# Substitutions in a minibinder for a NUDIX hydrolase

Our target was a NUDIX hydrolase from Actinomycetes.

Target sequence: MTEDFTATLPRKRMAAGALLTDEQGRVLLVEPTYKPSFEIPGGTVEAGESPRAAVVRELEEELGLPVRPGRLLVVDWVPPRPGRTEGLMMLFDGGLLTPAQTGRIRLPPEELRSWAWCTEQQAAERLTELLARRIGAALRARAAGVVAYLENGFAVS

Starting minibinder: GMTLEELEEEMARLRERAAALQARFDRLEAAGDEEAGEDAFYTYRHLRRTRKLLREAAAEYNRQAQ

In silico complex, binder last:
Amino acid sequence: MTEDFTATLPRKRMAAGALLTDEQGRVLLVEPTYKPSFEIPGGTVEAGESPRAAVVRELEEELGLPVRPGRLLVVDWVPPRPGRTEGLMMLFDGGLLTPAQTGRIRLPPEELRSWAWCTEQQAAERLTELLARRIGAALRARAAGVVAYLENGFAVS
Amino acid sequence: GMTLEELEEEMARLRERAAALQARFDRLEAAGDEEAGEDAFYTYRHLRRTRKLLREAAAEYNRQAQ
Repeated sequence: MTEDFTATLPRKRMAAGALLTDEQGRVLLVEPTYKPSFEIPGGTVEAGESPRAAVVRELEEELGLPVRPGRLLVVDWVPPRPGRTEGLMMLFDGGLLTPAQTGRIRLPPEELRSWAWCTEQQAAERLTELLARRIGAALRARAAGVVAYLENGFAVS
Repeated sequence: GMTLEELEEEMARLRERAAALQARFDRLEAAGDEEAGEDAFYTYRHLRRTRKLLREAAAEYNRQAQ
């Protein structure tokens, strides 16, 4: 049996989330039970799973919604820190949610205490600065029809 | 499928992974910086996924063992 030396190559962690909006352009954020601040819906990309597939799975798990994400909006390289490896954090266009869809949201109560539609200003108040930069870049990328490449939430060009 | 022995090995691997993820989550929460907070959220989600897989493996083990 030949050695699979691709398993020895350097690795980057990946996570994927979704920009979900309403007809007013507000973004959907979720509030974990274990802290007062909010998060962008999403999670870790598993082995053998594409980032897009991870968004589908995570939105089903977090919101109980069968969302088919559209195009990629953001790739954000988060640099390594002592004791933490680097990662690629991605956001996909989750599209517009209707009131009928939000009426069907079911949160896992042990993990998420609430969800909210947030204006960009409200998102900046409820998210960390890193996530607020990422959400802002995602909104602009969607409006411009581009993909934004970020490093630690900052555009690099 | 997996044999009972393979399921026992898989469950042991999943328990070890869940314990490691729990410990990582606790450290990230204690660190408190914004990058740690994002990592904590994703670690928490990974922990839940791992526990779900463990429950599923245990259910299959019990189905086969009777």

Every structure and binding effect here was predicted by a model, and none was measured.

## 1. F41I and H46L

We began in the binder's second helix, where F41I and H46L traded rings for branched hydrocarbon side chains. The starting design had no reliable placement on the target, so the old contacts were unknown. The predicted binding call for the pair was a loss. The variant could not be placed either, leaving the loss unexplained, and the start remained our working design.

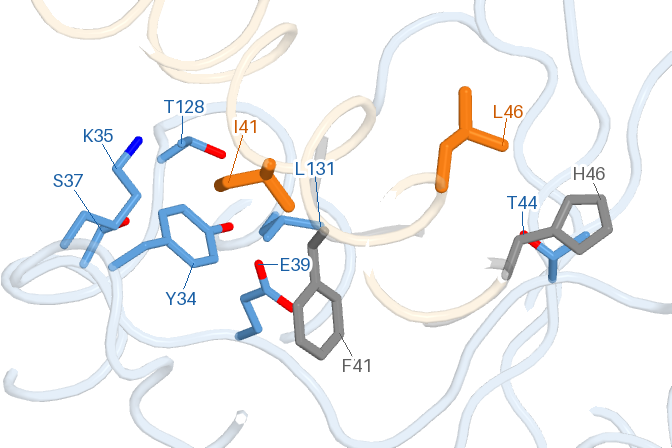
F41I and H46L, with old side chains in gray, new ones in orange, and target residues including Tyr34, Glu39 and Thr44 in blue. Here and below, any dashes link polar atoms that lie close in one sampled model; the text counts only contacts that most of the models share.

## 2. E34P and E35N

Next, E34P and E35N removed neighboring acids, their partners unknown, from the loop between the binder's helices. According to the structural model, this left binding about the same. The binder still had no dependable position, and neither substitution was kept.

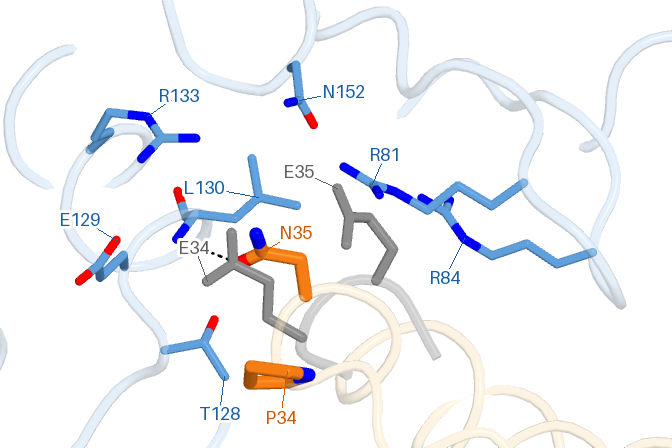
E34P and E35N, shown with target Arg81, Arg84 and Thr128.

## 3. E29S and G37N

E29S shortened a side chain in the binder's first helix, and G37N added one in the second. Again we had no old contacts to consult. The pair yielded a binder predicted to grip the target less firmly than the working design. With its placement still uncertain, I could not say why.

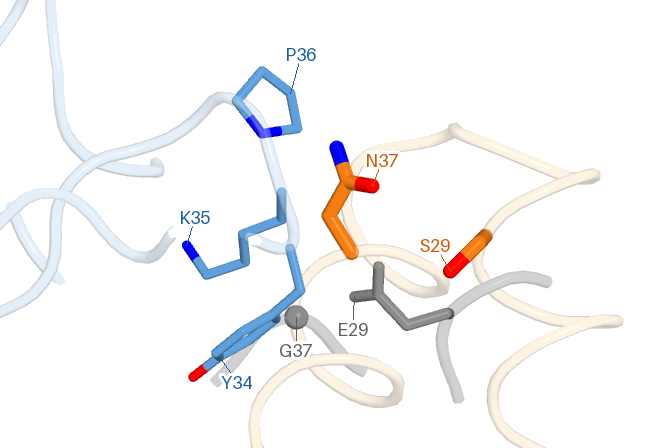
E29S and G37N, shown with target Tyr34, Lys35 and Pro36.

## 4. R48V

R48V replaced a long, positive side chain in the binder's second helix, its contacts unknown, with a small hydrophobic one. My guess, going by the model, was that it strengthened binding greatly.

The binder now took up a well-defined position, with its Val48 against target Glu110 and Glu111. Arginine might seem the natural partner for those acids, but perhaps a compact side chain let the helix seat more easily. This became the working design.

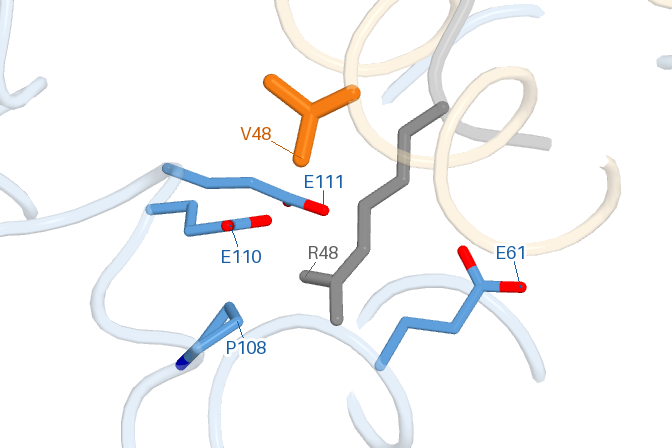
R48V, shown with target Glu110 and Glu111.

## 5. Y42L

Binder Tyr42 lay against target Ala15, Gly43 and Thr44, and Y42L removed its aromatic ring. Taken alone, this variant was expected to bind far less tightly than the working design.

The leucine touched target Ala15, Gly43 and Met89, with a backbone hydrogen bond to Thr44, which looked reasonable. Elsewhere, however, binder Leu28 and Asp33 lost their hold on target Arg84, although binder Asp39 moved against it. The contacts did not clearly explain so large a drop.

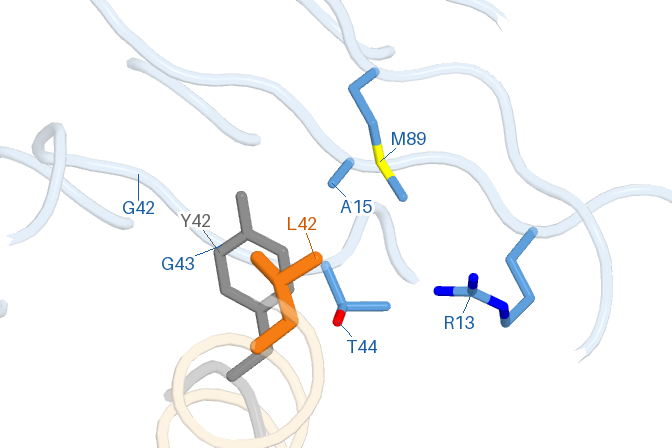
Y42L, shown with target Ala15, Gly43, Thr44 and Met89.

## 6. A40I

Binder Ala40 only grazed target Tyr34, and A40I put a bulkier group there. The computed binding call was a large loss.

The isoleucine rested on target Tyr34 and Lys35, but binder Glu29 came away from that tyrosine, and binder Asp33 lost its salt bridge to target Arg84. The extra bulk probably made its own contacts at the expense of others.

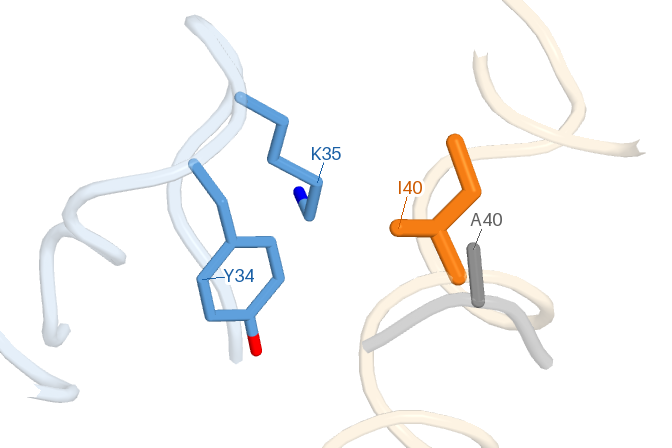
A40I, shown with target Tyr34 and Lys35.

## 7. Y42L and R49Y

This step paired Y42L, facing target Ala15, Gly43 and Thr44, with R49Y. Binder Arg49 had formed salt bridges with target Glu61 and Glu111 while sitting near the like charge of target Arg57. According to the structural model, the pair left binding essentially unaffected.

The leucine sat as in step 5, and binder Tyr49 leaned on target Glu46 and Arg57. Since Y42L alone had been costly, the tyrosine apparently compensated in this setting, possibly by easing charge repulsion. The working design stayed as it was.

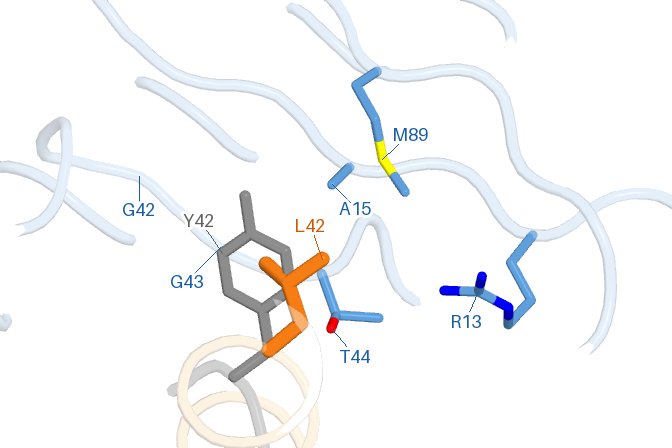
Y42L, shown with target Ala15, Gly43 and Met89.

## 8. E9R, E29K and Y42L

Here Y42L came with E9R and E29K, both charge reversals in the first helix. Binder Glu9 had no lasting target contact, Glu29 rested on target Tyr34, and binder Tyr42 covered target Ala15, Gly43 and Thr44. The trio yielded a binder predicted to grip more firmly than the working design.

Binder Leu42 again reached target Met89 and made its backbone hydrogen bond to Thr44. Binder Arg9 found no steady partner, and Lys29 merely brushed target Tyr34. Meanwhile binder Asp33 left target Arg84 for Pro36 and Ser37, and binder Arg24 hydrogen-bonded to the backbone of target Gly83. Compared with step 5, one or both reversals made the difference, perhaps by letting the loop resettle. All three substitutions were carried forward.

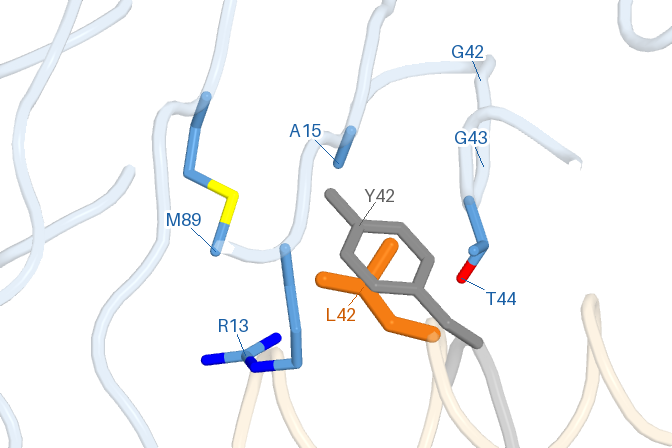
Y42L, shown with target Ala15, Thr44 and Met89.

## 9. R24E, E35K and Y44K

R24E and E35K reversed the charges of binder residues that hydrogen-bonded to target Gly83 and Arg81, respectively. Y44K removed a ring lying against target Tyr34 and Glu111. My guess from the prediction was that together they weakened binding severely.

The model could no longer place the binder reliably. Disturbing such scattered contacts at once may have been too much, but no single substitution could be blamed.

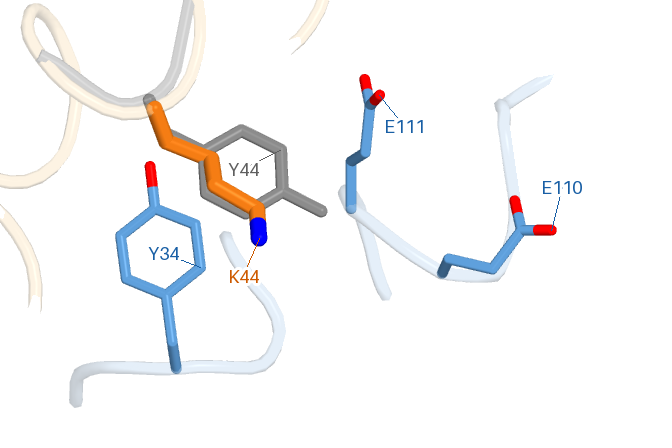
Y44K, with the variant laid onto the earlier design's pose beside target Tyr34, Glu110 and Glu111.

## 10. A40L and L42Y

A40L enlarged the binder alanine skimming target Tyr34, while L42Y restored tyrosine over target Ala15, Gly43 and Met89. As modelled, this variant seemed likely to bind less tightly than the working design.

Binder Leu40 reached target Tyr34 and Lys35, as isoleucine had. Binder Tyr42 kept the packing partners but lacked the backbone hydrogen bond to target Thr44, which also lost contact with binder His46. Added bulk at either position may have nudged the helix away from that strand.

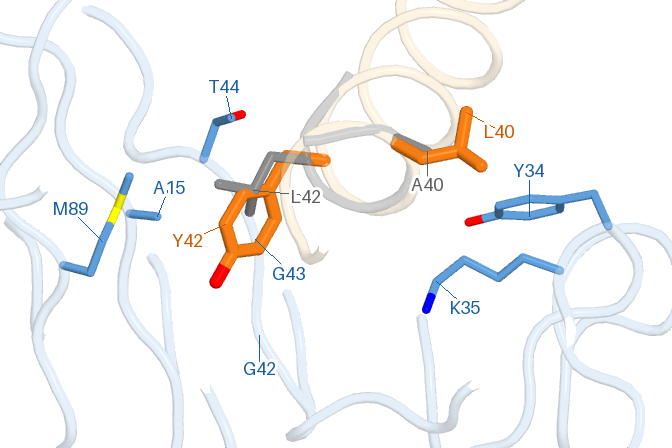
A40L and L42Y, shown with target Tyr34, Lys35, Thr44 and Met89.

## 11. D33V, E35L and F41N

D33V and E35L made the binder's loop greasier, and F41N made its second helix more polar. Binder Asp33 had engaged target Lys35, Pro36 and Ser37, binder Glu35 had a backbone hydrogen bond to target Arg81, and binder Phe41 lay on target Glu39 and Gly42. The predicted binding call was a heavy loss.

No trustworthy arrangement remained. Losing the loop's polar bonds, the ring's packing, or both could have been responsible.

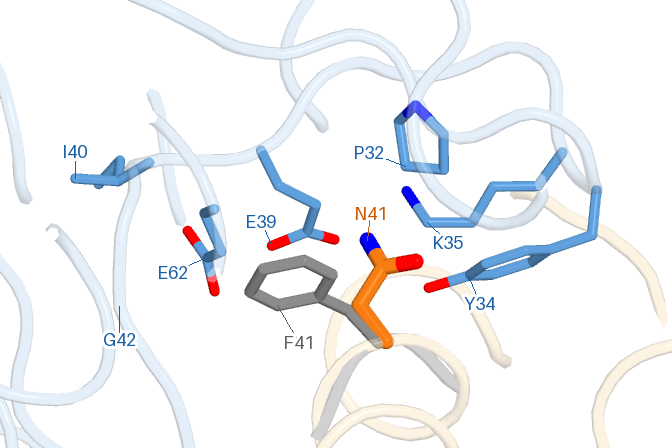
F41N, with the variant laid onto the earlier design's pose beside target Pro32, Glu39 and Gly42.

## 12. A40E, H46Y and R49Q

Then came A40E, beside target Tyr34, with H46Y and R49Q. Binder His46 had touched target Thr44 and hydrogen-bonded to target Glu46, while binder Arg49 lay along target Glu46 and Arg57. According to the structural model, the combination decreased binding sharply.

Binder Glu40 met target Tyr34, binder Tyr46 touched target Glu46 without the hydrogen bond, and binder Gln49 hardly reached the surface. Binder Asp33 also let go of target Ser37. The likely cost was this thinning of polar contacts.

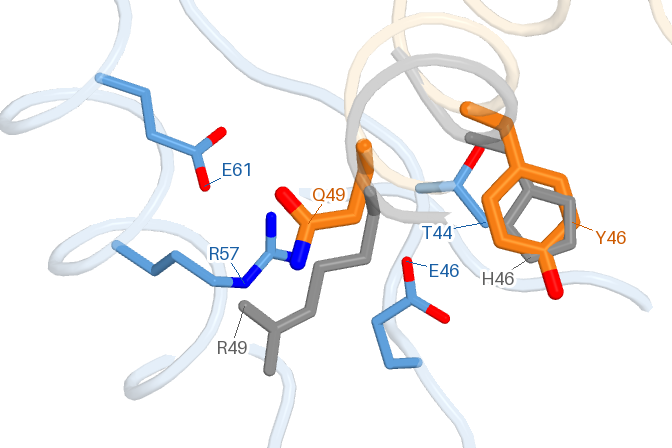
H46Y and R49Q, shown with target Thr44, Glu46, Arg57 and Glu61.

## 13. R49Y

What about R49Y by itself, replacing the binder arginine that rested on target Glu46 and Arg57? It yielded a binder predicted to grip far less firmly than the working design.

Its placement was too uncertain to read contacts from. Recall that the same tyrosine had seemed helpful in step 7, before E9R and E29K were present. Its effect evidently depended on the rest of the binder, so easing repulsion from target Arg57 could not be the whole story.

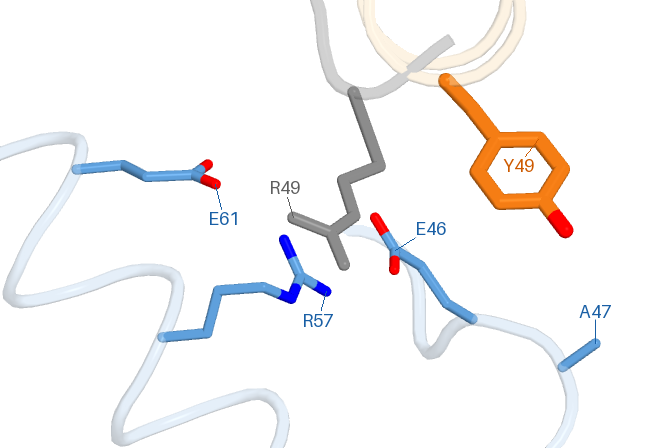
R49Y, shown with target Glu46, Arg57 and Glu61.

## 14. E38Y, F41Q and Y44F

E38Y removed a binder acid that touched target Leu131 and formed a salt bridge with Arg134. F41Q replaced the ring on target Glu39 and Gly42, and Y44F trimmed the hydroxyl from the ring beside target Tyr34 and Glu111. My model-based guess was that these weakened binding greatly.

The binder shifted. Its Tyr38 settled around target Ala15 and Gly43, its Gln41 hydrogen-bonded to target Gly42 and Glu62, and its Phe44 kept only target Tyr34. These contacts apparently could not make up for the arrangement they replaced.

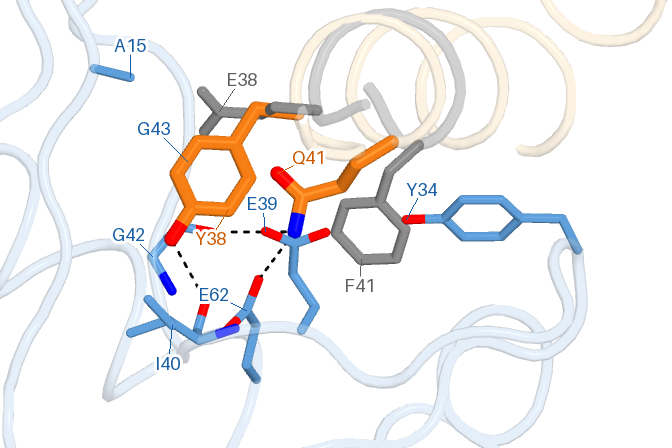
E38Y and F41Q, with the old binder laid onto the new pose beside target Ala15, Glu39, Gly42 and Glu62.

## 15. E38F and L42N

E38F also removed the binder's salt bridge to target Arg134, while L42N put a polar amide where leucine had met target Ala15, Gly43 and Met89. This variant was expected to bind much less tightly than the working design.

Again the binder moved. Its Phe38 took over target Ala15 and Met89, leaving its Asn42 in only faint contact with target Gly43 and Thr44. That hydrophobic patch may have drawn the new ring in and pulled the helix out of register.

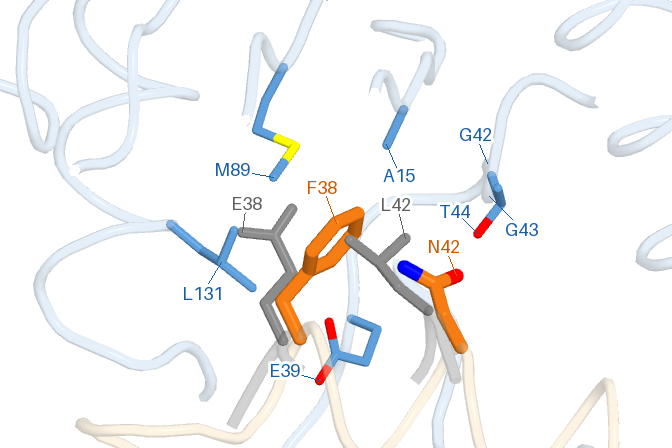
E38F and L42N, shown with target Ala15, Gly43, Met89 and Leu131.

## 16. K29M, H46R and V48R

K29M and V48R changed binder residues that lightly touched target Tyr34 and Glu111, respectively, and H46R replaced the histidine against target Thr44 and Glu46. The computed binding call was a loss.

The new contacts looked attractive: binder Met29 lay on target Tyr34, and binder Arg46 and Arg48 formed salt bridges with target Glu46 and Glu110. But binder Phe41, Leu42 and Arg45 each gave up an interaction with the target strand from Gly42 to Thr44. I suspected that a close fit there outweighed the added charge pairs.

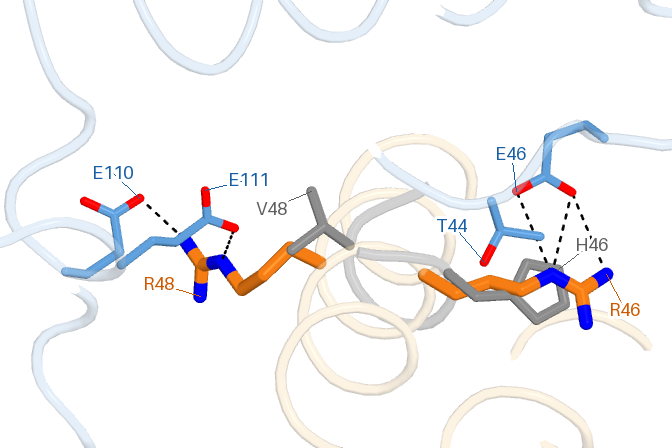
H46R and V48R, shown with target Thr44, Glu46, Glu110 and Glu111.

## 17. F41P

F41P put proline where the binder's phenylalanine had covered target Glu39 and Gly42. According to the structural model, it decreased binding drastically.

The binder had no convincing placement. Proline lacks the backbone amide hydrogen that a helix relies on, so it may have distorted the second helix as well as removing the ring's packing.

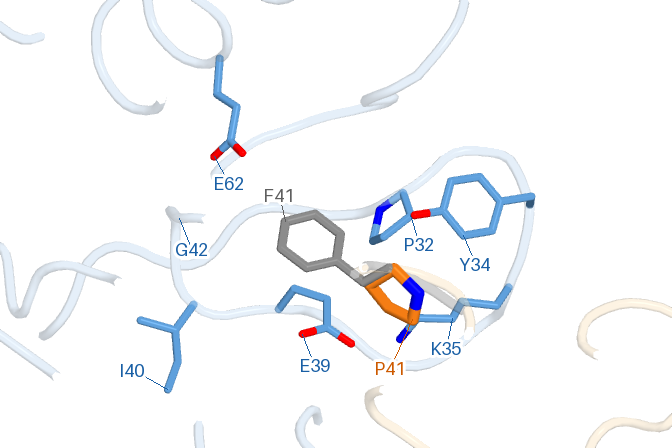
F41P, with the variant laid onto the earlier design's pose beside target Glu39, Ile40 and Gly42.

## 18. D33G and E38A

D33G and E38A stripped away the binder acids that paired with target Lys35 and Arg134. They yielded a binder predicted to hold the target far more loosely than the working design did.

No dependable complex emerged. Those salt bridges may have helped orient the binder, and glycine may have loosened its loop, but this step could not separate the effects.

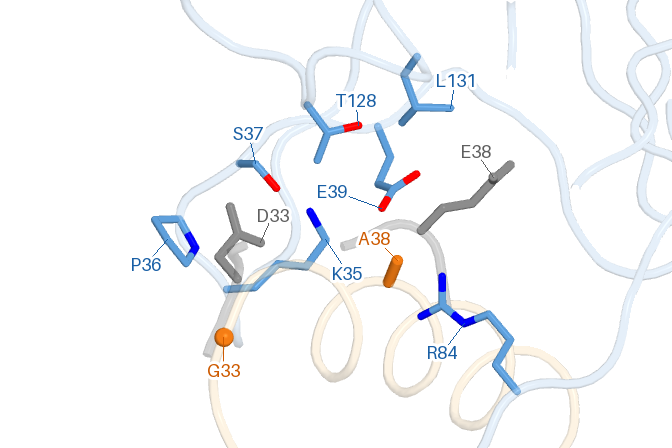
D33G and E38A, shown with target Lys35, Ser37 and Leu131.

## 19. E34P and Y44R

E34P changed a binder loop residue with no steady partner, and Y44R replaced the tyrosine against target Tyr34 and Glu111. My guess, following the model, was that the pair strengthened binding.

Binder Arg44 kept both neighbors and added a salt bridge to target Glu111. Binder Pro34 just grazed target Thr128, while binder Asp33 released target Pro36 and Ser37. The new charge pair, a stiffer loop, or both may have helped. Both substitutions were kept.

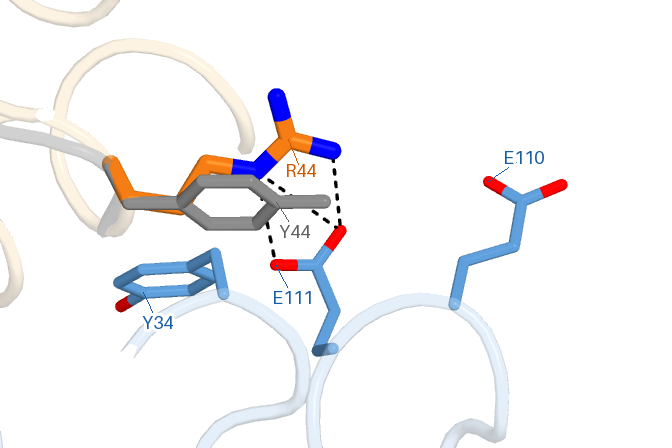
Y44R, shown with target Tyr34, Glu110 and Glu111.

## What the predictions favored

The design from step 19 was the best overall, predicted to bind far better than the start. It carried E9R, E29K, E34P, Y42L, Y44R and R48V.

Its sequence: GMTLEELEREMARLRERAAALQARFDRLKAAGDPEAGEDAFLTRRHLVRTRKLLREAAAEYNRQAQ

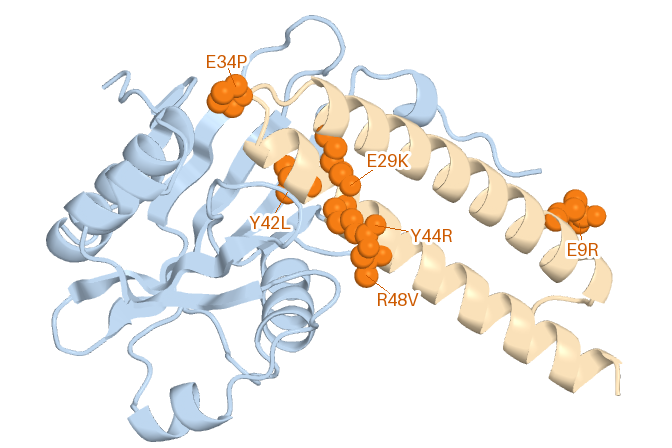
The whole final complex, with the target pale blue, the binder pale orange, and side chains that differ from the start as orange spheres.

So what did this target want? The predictions favored a helix fitted closely along the target strand from Gly42 to Thr44. At its center were the ring of binder Phe41, on target Glu39 and Gly42, and the aliphatic binder Leu42, on target Ala15, Gly43 and Met89. That leucine came out ahead only alongside E9R and E29K.

Around this core, they favored complementary charges. Binder Glu38 paired with target Arg134, binder Glu35 and Asp39 with target Arg81, and that aspartate also with target Arg84. Further along, binder Arg44 paired with target Glu111, and binder Arg45, which was never varied, with target Glu58, Glu61, Glu62 and Glu111. Binder His46 offered a hydrogen bond to target Glu46, and the long binder Arg49 lay against target Glu46 and Arg57. From the first helix, binder Phe25 and Lys29 covered target Tyr34, and binder Arg24 bonded to the backbone of target Gly83.

The predictions also favored small side chains at binder positions 40 and 48. They argued against proline at 41 and, in this background, tyrosine at 49. Less directly, they argued against rings at 38 and polar replacements at 41 or 42. Above all, they gave little reason to add a contact if it unseated the helix.